# Minibinder design against a bacterial CoA-binding domain protein

The target was a CoA-binding domain-containing protein from bacteria, and the sequence used may be a single domain of it.

Target sequence: MIDKNFLYAIVGASNSKEKYGYKVFKDLLDAGYKVLPINPIEKEILGEKVFSTLSEVKEKIDVVVFVTQPVVTEKILEEVKKIGIKNVWLQPGAQSDAAIAFCKKNNIGCIYDACIMIQRKI

Starting binder, 69 residues: QTLSEYLSSSEFQKILSYAEKKGNYSEKEIKEIKKILRKILSYFKSPSSFEKFLSENPSLKEILKIFEN

Modelled complex:
């Protein structure tokens, strides 16, 4: 699930340097990954255009990284299924039993309770 | 199992012994190193806590270089 040829969408990306939505987006961007920020309000993060929803992205998204509260994760997973995105990464604190079960039921690859910023190093 | 308990485990001692070899690992050894490292990584939820742990364990930092680009 970690590949520099993959397009990543960061749901919960943020301009707030203290938030993991900023940290994850900046880390992957600086490491040379293809990343798009998803946030319903922001227009630009670190000089990159922000998309309000996953559906606005024209390119094929390979992995959605969730940096959101579990209830928000569960809601946006409906859109992941609808678009046909095959893989998600639930950052620590973004997962729930319901979110994991939804991914299993719908054959969506799901990594959870693991930090992509750490795991990409091996 | 807590991180403190894991640091006393035979598995953690095994990764330290791999670090002393300083390379020339077989394919089987690389698979085992990777498995142990993934277990260690699972204890850390933030890069800052992981980097602090590495600064206290420089031999693990050297082993991670096996997986650098």
């Amino acid at each position: 699930m970690i590949d520099k040829n993959f397009l990543y969408a960061i749901v919960g990306a943020s301009n707030s340097k203290e938030k993991y939505g900023y940290k994850v987006f900046k880390d992957l961007l600086d490491a040379g990954y293809k990343v798009l920020p998803i946030n319903p309000i922001e227009k630009e993060i670190l000089g990159e255009k922000v998309f309000s929803t996953l559906s606005e992205v024209k390119e094929k998204i390979d992995v959605v990284v969730f940096v959101t509260q579990p209830v928000v994760t569960e809601k946006i997973l409906e859109e992941v299924k609808k678009i046909g995105i095959k893989n998600v990464w639930l950052q620590p604190g973004a997962q729930s039993d319901a979110a994991i079960a939804f991914c299993k039921k719908n054959n969506i690859g799901c990594i959870y309770d693991a930090c992509i910023m750490i795991q990409r190093k091996i | 199992q807590t991180l403190s308990e894991y640091l006393s485990s035979s598995e953690f001692q095994k990764i330290l012994s791999y670090a002393e070899k300083k390379g020339n690992y077989s394919e089987k050894e690389i698979k085992e190193i990777k498995k142990i490292l993934r277990k260690i990584l699972s204890y850390f939820k933030s890069p800052s806590s992981f980097e602090k742990f590495l600064s206290e364990n420089p031999s693990l930092k050297e082993i991670l270089k096996i997986f650098e680009n």

The site considered here comprised target residues Y20, K23 and M117 through K121 in helices, and P92, D113, C115 and the C-terminal I122 in loops. Every structure and effect described below came from computer prediction, and none was measured. Each mutant was built on the baseline, the best design up to that point, and compared with it.

## 1. F67W

Binder F67 lay in helix 5 and had no assignable contacts, because the starting design could not be placed reliably on the target. With tryptophan there, the design ranked worse. The larger ring brought no defined binding mode.

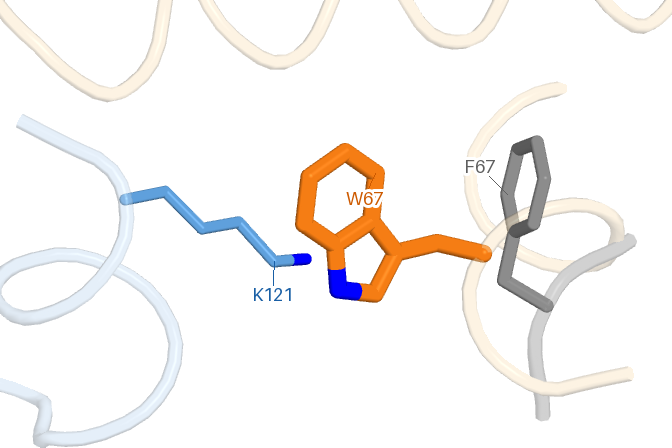
F67W near target K121, with the old binder laid onto the new pose, the old side chain gray, the new one orange and target residues blue. Throughout, dashed lines are the polar contacts of just the one model drawn; only those that persist from model to model count as bonds in the text.

## 2. L64K

L64, also in helix 5, likewise had no known partner. The calculation disfavored lysine. Placement stayed uncertain, so contacts could not explain the cost of replacing a hydrophobic side chain with a charged one.

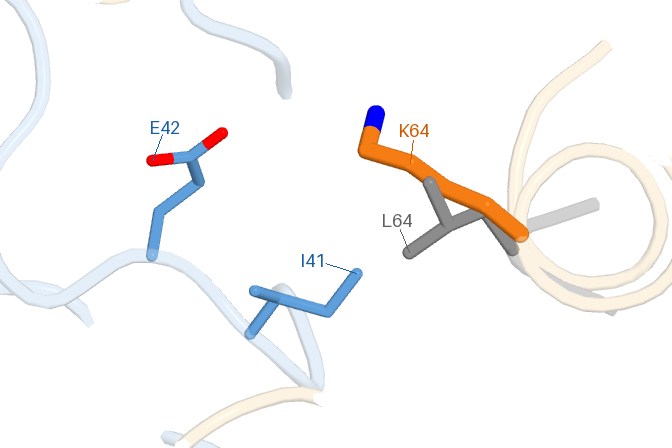
L64K near target I41 and E42, with the old binder laid onto the new pose.

## 3. L41E

This substitution put an acid in place of a helix 3 leucine whose contacts were unknown. Predicted binding was weaker, and the binder still had no dependable position.

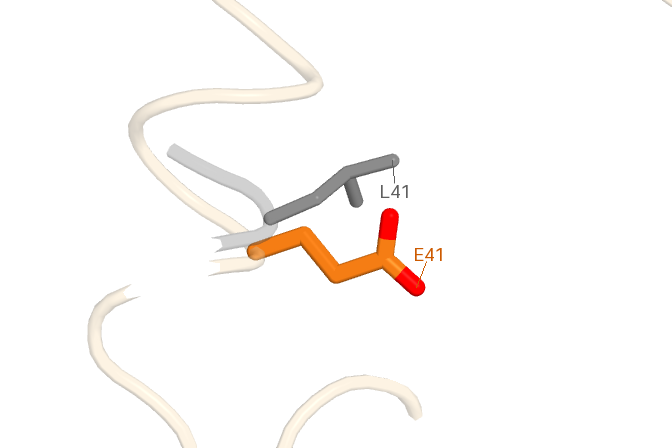
L41E, with the old binder laid onto the new pose and no target residue near enough to draw.

## 4. R38V+L41H

Two helix 3 residues without established partners changed together, removing a positive charge and making position 41 more polar. The mutant ranked worse. No trustworthy interface appeared, and the two effects could not be separated.

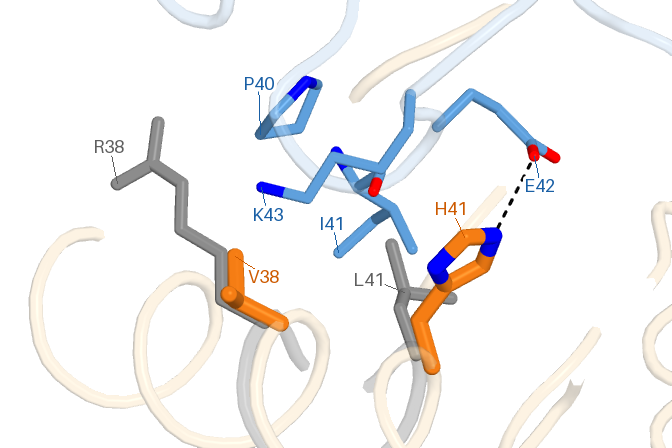
R38V+L41H near target P40, I41, E42 and K43, with the old binder laid onto the new pose.

## 5. L37Q+K45N

Neutral amides replaced L37 in helix 3 and K45 in the following loop, neither of which had defined contacts. Predicted affinity fell. The model again left the binder's location unresolved.

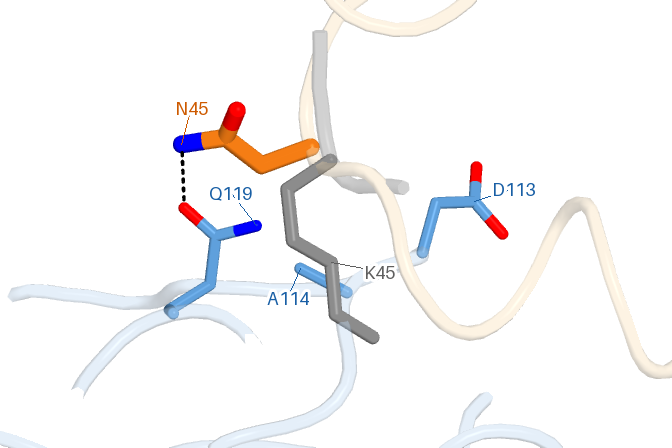
K45N near target D113, A114 and Q119, with the old binder laid onto the new pose.

## 6. F44V+K45M

These loop neighbors, with no assigned partners, lost an aromatic ring and a positive charge respectively. The pair was disfavored by the calculation, which offered no reliable complex to interpret.

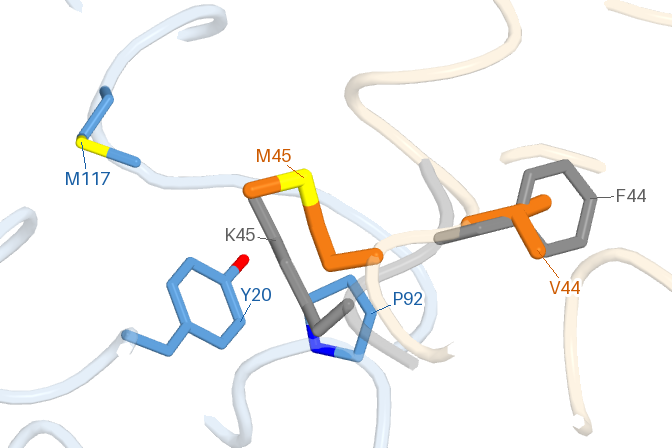
F44V+K45M near target Y20, P92 and M117, with the old binder laid onto the new pose.

## 7. R38M+F50L

R38 in helix 3 and F50 in helix 4, both without known contacts, became aliphatic residues. The result ranked below the baseline. Its placement remained doubtful, leaving the cause open.

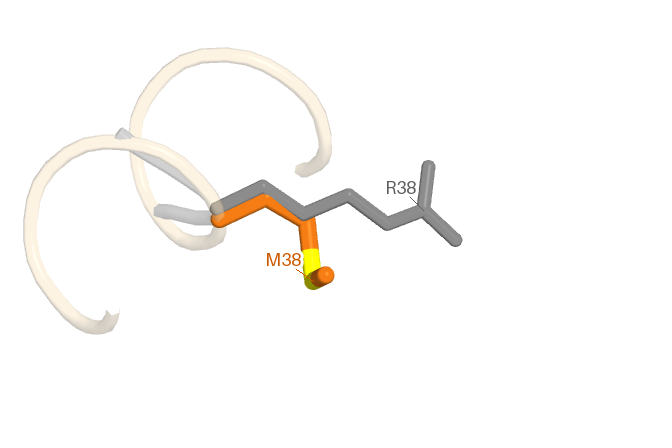
R38M, with the old binder laid onto the new pose and no target residue near enough to draw.

## 8. S48E+F50V

Both substitutions fell in helix 4, where neither S48 nor F50 had an identifiable partner. Predicted binding was stronger, and the mutant became the baseline.

The binder now had a well-defined pose. Its E48 formed a hydrogen bond to target Y20 and a salt bridge with K23, while V50 rested against target I118. Glutamate offers reach and charge that serine lacks, and valine may have fitted more easily than phenylalanine. Either or both could have settled the pose.

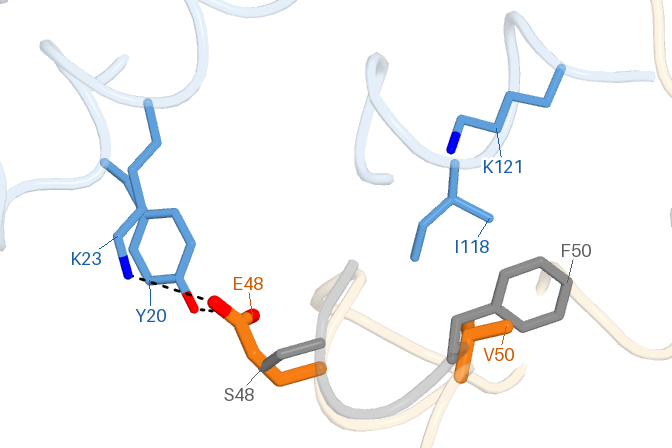
S48E+F50V with target Y20, K23, I118 and K121.

## 9. S8N+K45R

S8 in helix 1 made no persistent contact with the target. Loop residue K45 lay against target P92, hydrogen-bonded to the D113 backbone and formed a salt bridge with the D113 side chain. The calculation favored the mutant, and both substitutions were carried forward.

R45 kept the lysine's interactions and also packed against D113, whereas N8 still had no lasting partner. Arginine's broad, flat guanidinium group suits a carboxylate beside a backbone carbonyl. That made K45R the likelier cause, though it was not tested alone.

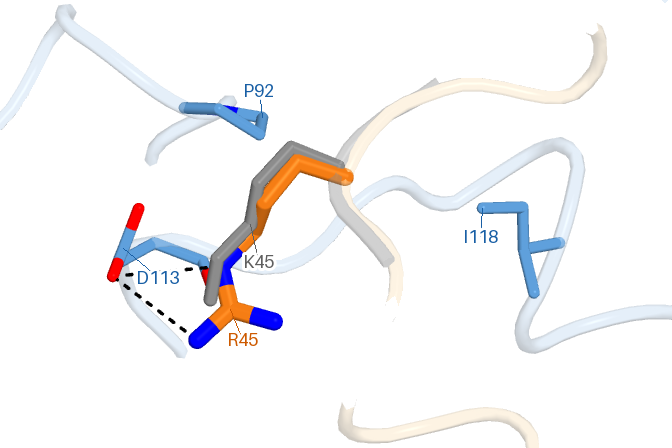
K45R with target P92, D113 and I118.

## 10. R38K+L64M

Binder R38 and L64 both pressed against target I122, and R38 also hydrogen-bonded to its backbone. Predicted affinity fell sharply.

K38 kept the packing without the hydrogen bond, and M64 only grazed I122. The binder's terminal N69 also lost its hydrogen bonds to the backbone of target R120, K121 and I122. These seemingly conservative changes probably loosened the hold on the target's C-terminus.

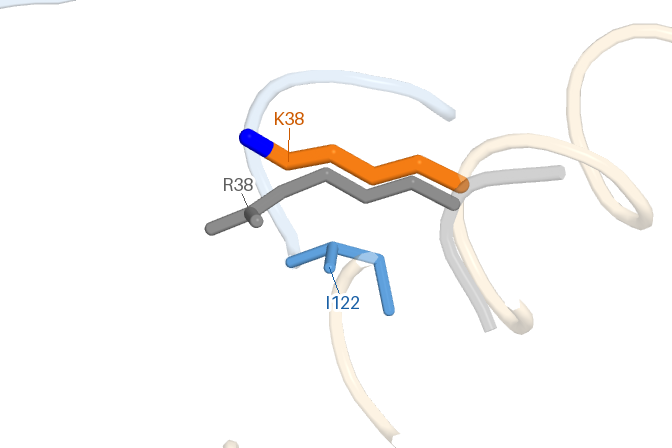
R38K with target I122.

## 11. K34L+N69Y

K34 in helix 3 only brushed target I122. N69 hydrogen-bonded to the backbone of target R120, K121 and I122, using its own backbone for K121, and packed against the last two. The mutant ranked far worse.

The model could no longer place the binder reliably. Tyrosine cannot reproduce asparagine's compact donor and acceptor geometry, a plausible cause, although K34L may have contributed.

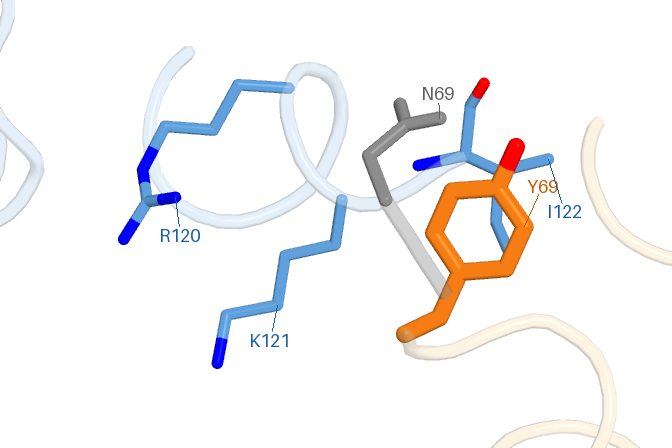
N69Y with target R120, K121 and I122, the mutant laid onto the baseline's pose.

## 12. E48K+E68K

Charge was reversed at binder E48, the partner of target Y20 and K23, and at E68, which lay at the fringe of target K121 and I122. The calculation strongly disfavored the pair.

The defined pose disappeared. Each new lysine would have faced a target lysine, so repulsion and the missing K23 salt bridge were likely reasons.

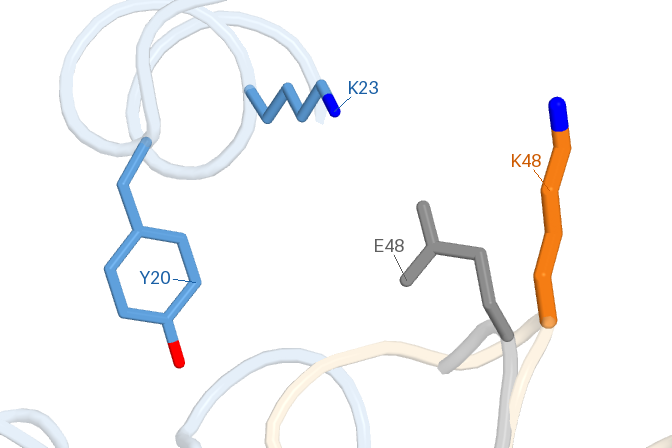
E48K with target Y20 and K23.

## 13. F44Y+E48H

Binder F44 made only glancing contact with target I118, while E48 engaged Y20 and K23. Predicted binding was much weaker.

Once more, no dependable pose remained. A mostly neutral histidine cannot replace glutamate's salt bridge. Together with the previous mutant, this suggested a need for an acid at 48, though both carried a second substitution.

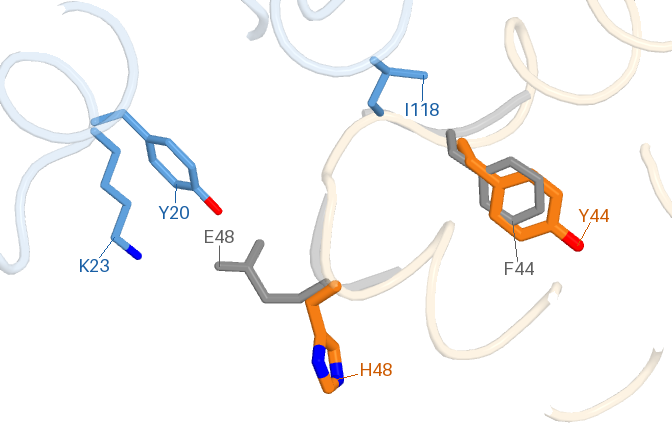
F44Y+E48H with target Y20, K23 and I118, the mutant laid onto the baseline's pose.

## 14. V50L

V50 in helix 4 sat against target I118. Predicted affinity rose with leucine, and this mutant became the baseline.

L50 reached both I118 and K121 of the target. Binder E68 gained a salt bridge with K121, while P47 lost contact with I118. The longer side chain probably filled the space beside I118 and the lysine's hydrocarbon stem more fully. Leucine here had ranked worse in mutant 7, but alongside R38M and without E48 or R45.

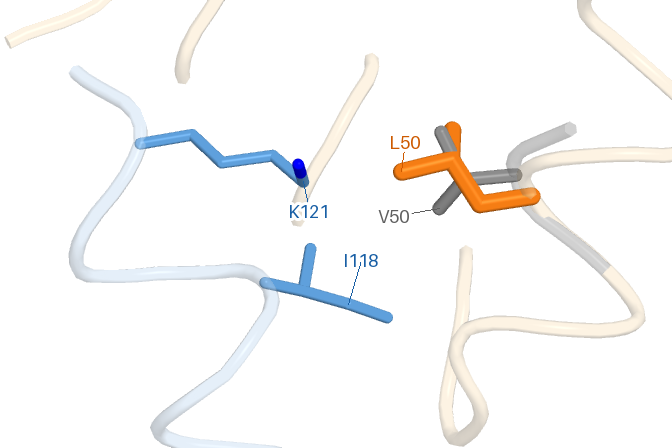
V50L with target I118 and K121.

## 15. L50F+F67L

Binder L50 packed against target I118 and K121, and F67 lightly touched K121 and I122. The mutant ranked far below the baseline.

F50 kept the same partners, but L67 had no consistent contact, and N69 lost its hydrogen bonds to the target backbone. A bulkier residue at 50 or a smaller one at 67 may have displaced the binder's tail.

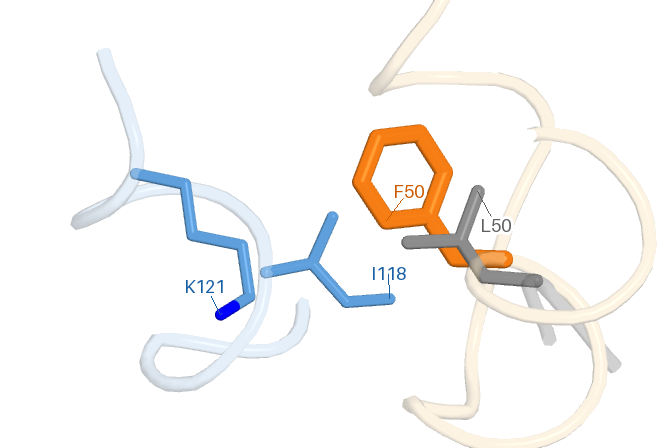
L50F with target I118 and K121.

## 16. R45Y+F67Y

Binder R45 engaged target P92 and D113, while F67 skimmed K121 and I122. Predicted affinity dropped steeply.

The binder shifted. Y45 packed against target Y20 and P92 and made a backbone hydrogen bond to Y20, and Y67 met I122. Binder S42 and P47 gained contact with D113 and I118 respectively, but K34, L37 and R38 all left I122. The new packing apparently could not make up for losing the D113 salt bridge and these helix 3 contacts.

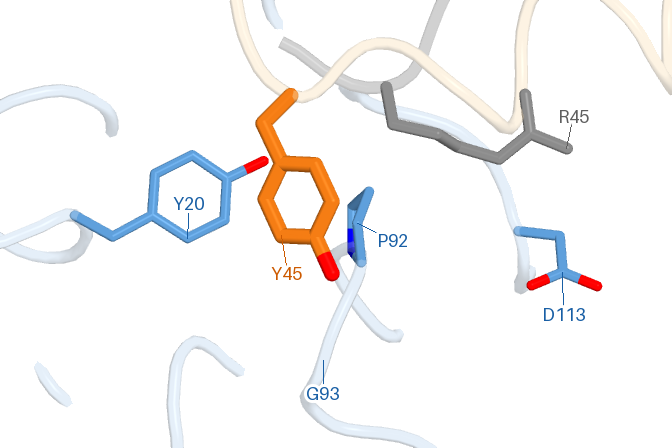
R45Y with target Y20, P92, G93 and D113.

## 17. P47Y+E68W

P47 in helix 4 nestled against target C115 and M117, and E68 formed a salt bridge with K121. This pair was heavily disfavored by the calculation.

In a shifted pose, Y47 touched target Y20, C115, M117 and I118. W68 hydrogen-bonded to target D27 and, through backbone, to K121, and packed against M117 and K121. Binder R45, S46 and E51 also gained interactions. However, the K121 salt bridge was gone, K34 and L37 left I122, and L41 left I118. The large rings probably pried helix 3 away from its hydrophobic partners.

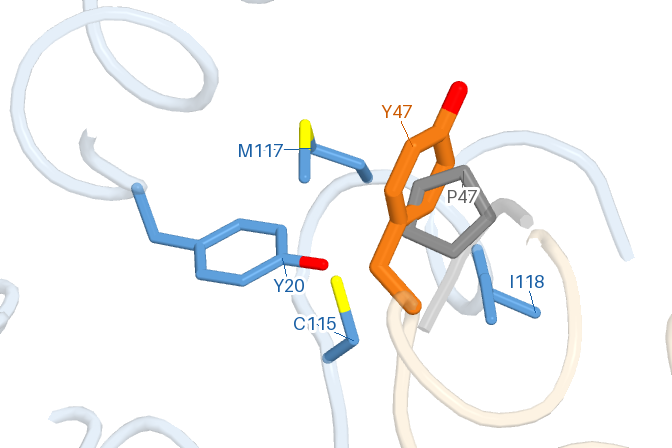
P47Y with target Y20, C115, M117 and I118.

## 18. K34R

Binder K34 lay against target I122 in this baseline. The mutant ranked about the same and was not carried forward.

R34 kept that contact, and N69 added packing against target K121. With no salt bridge involved, either long side chain presumably served equally well.

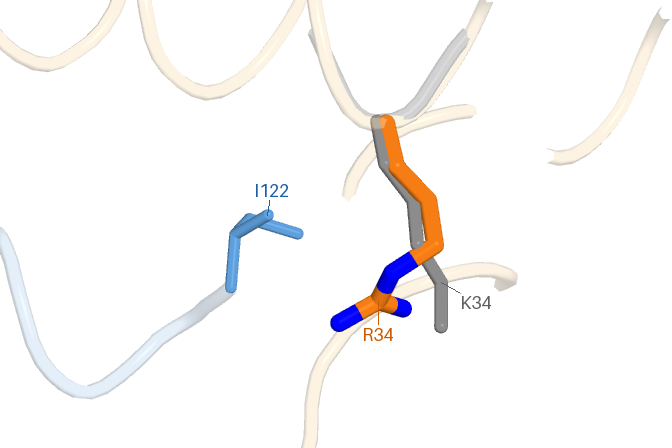
K34R with target I122.

## 19. L41F+R45K

Binder L41 spanned target I118 and I122, and R45 engaged P92 and D113. Predicted binding was far weaker.

F41 still touched both isoleucines, and K45 kept the P92 contact and polar bonds but no longer packed against D113. Binder P47 regained I118, while L37 and L64 lost I122 and L50 lost K121. The ring may have crowded out its neighbors, and the return to lysine may have added to the cost.

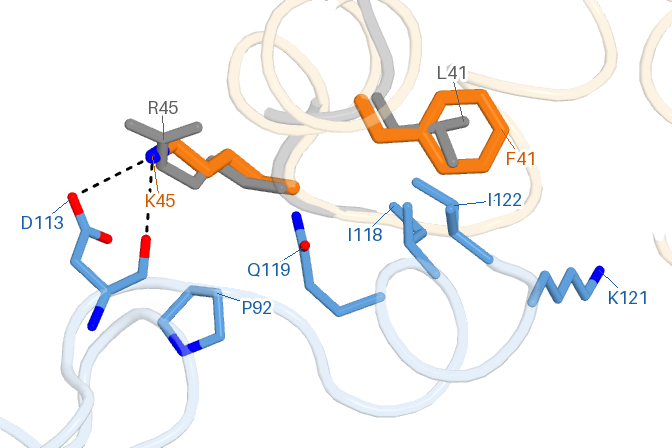
L41F+R45K with target P92, D113, I118, Q119, K121 and I122.

## What the predictions favored

The best design was mutant 14, which differed from the start by S8N+K45R+S48E+F50L. It ranked far better than the starting binder, and its interface was predicted with confidence.

Final sequence: QTLSEYLNSSEFQKILSYAEKKGNYSEKEIKEIKKILRKILSYFRSPESLEKFLSENPSLKEILKIFEN

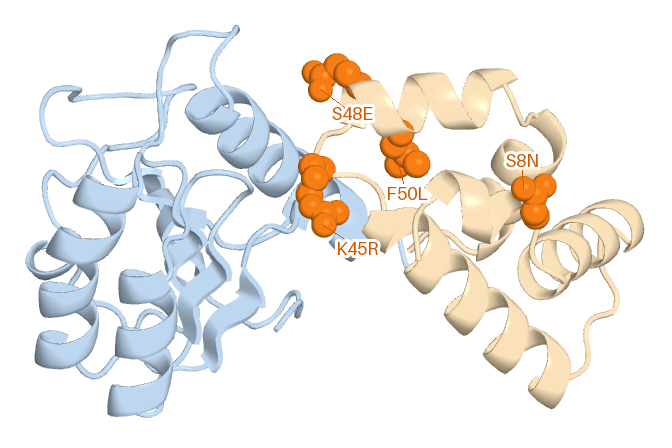
The final complex, with the target pale blue, the binder pale orange and side chains that differ from the start shown as orange spheres.

The predictions favored a close aliphatic fit around target I118 and I122. Binder L41 bridged the two, L50 covered I118 and K121, and K34, L37, R38 and L64 surrounded I122, while compact P47 met C115 and M117. The clearest single preference was leucine over valine at 50, and position 34 accepted lysine or arginine.

Around this core, the preferred designs matched the target's charges: arginine at 45 for D113, glutamate at 48 for K23 and Y20, and glutamate at 68 for K121. A terminal asparagine at 69 held the backbone of target R120 through I122.

The calculations argued against removing or reversing those charges, adding aromatic bulk at 41, 47, 50 or 69, and disturbing the packing around I122, even when new contacts formed elsewhere. These cautions came from paired substitutions, so the share of each position remained uncertain.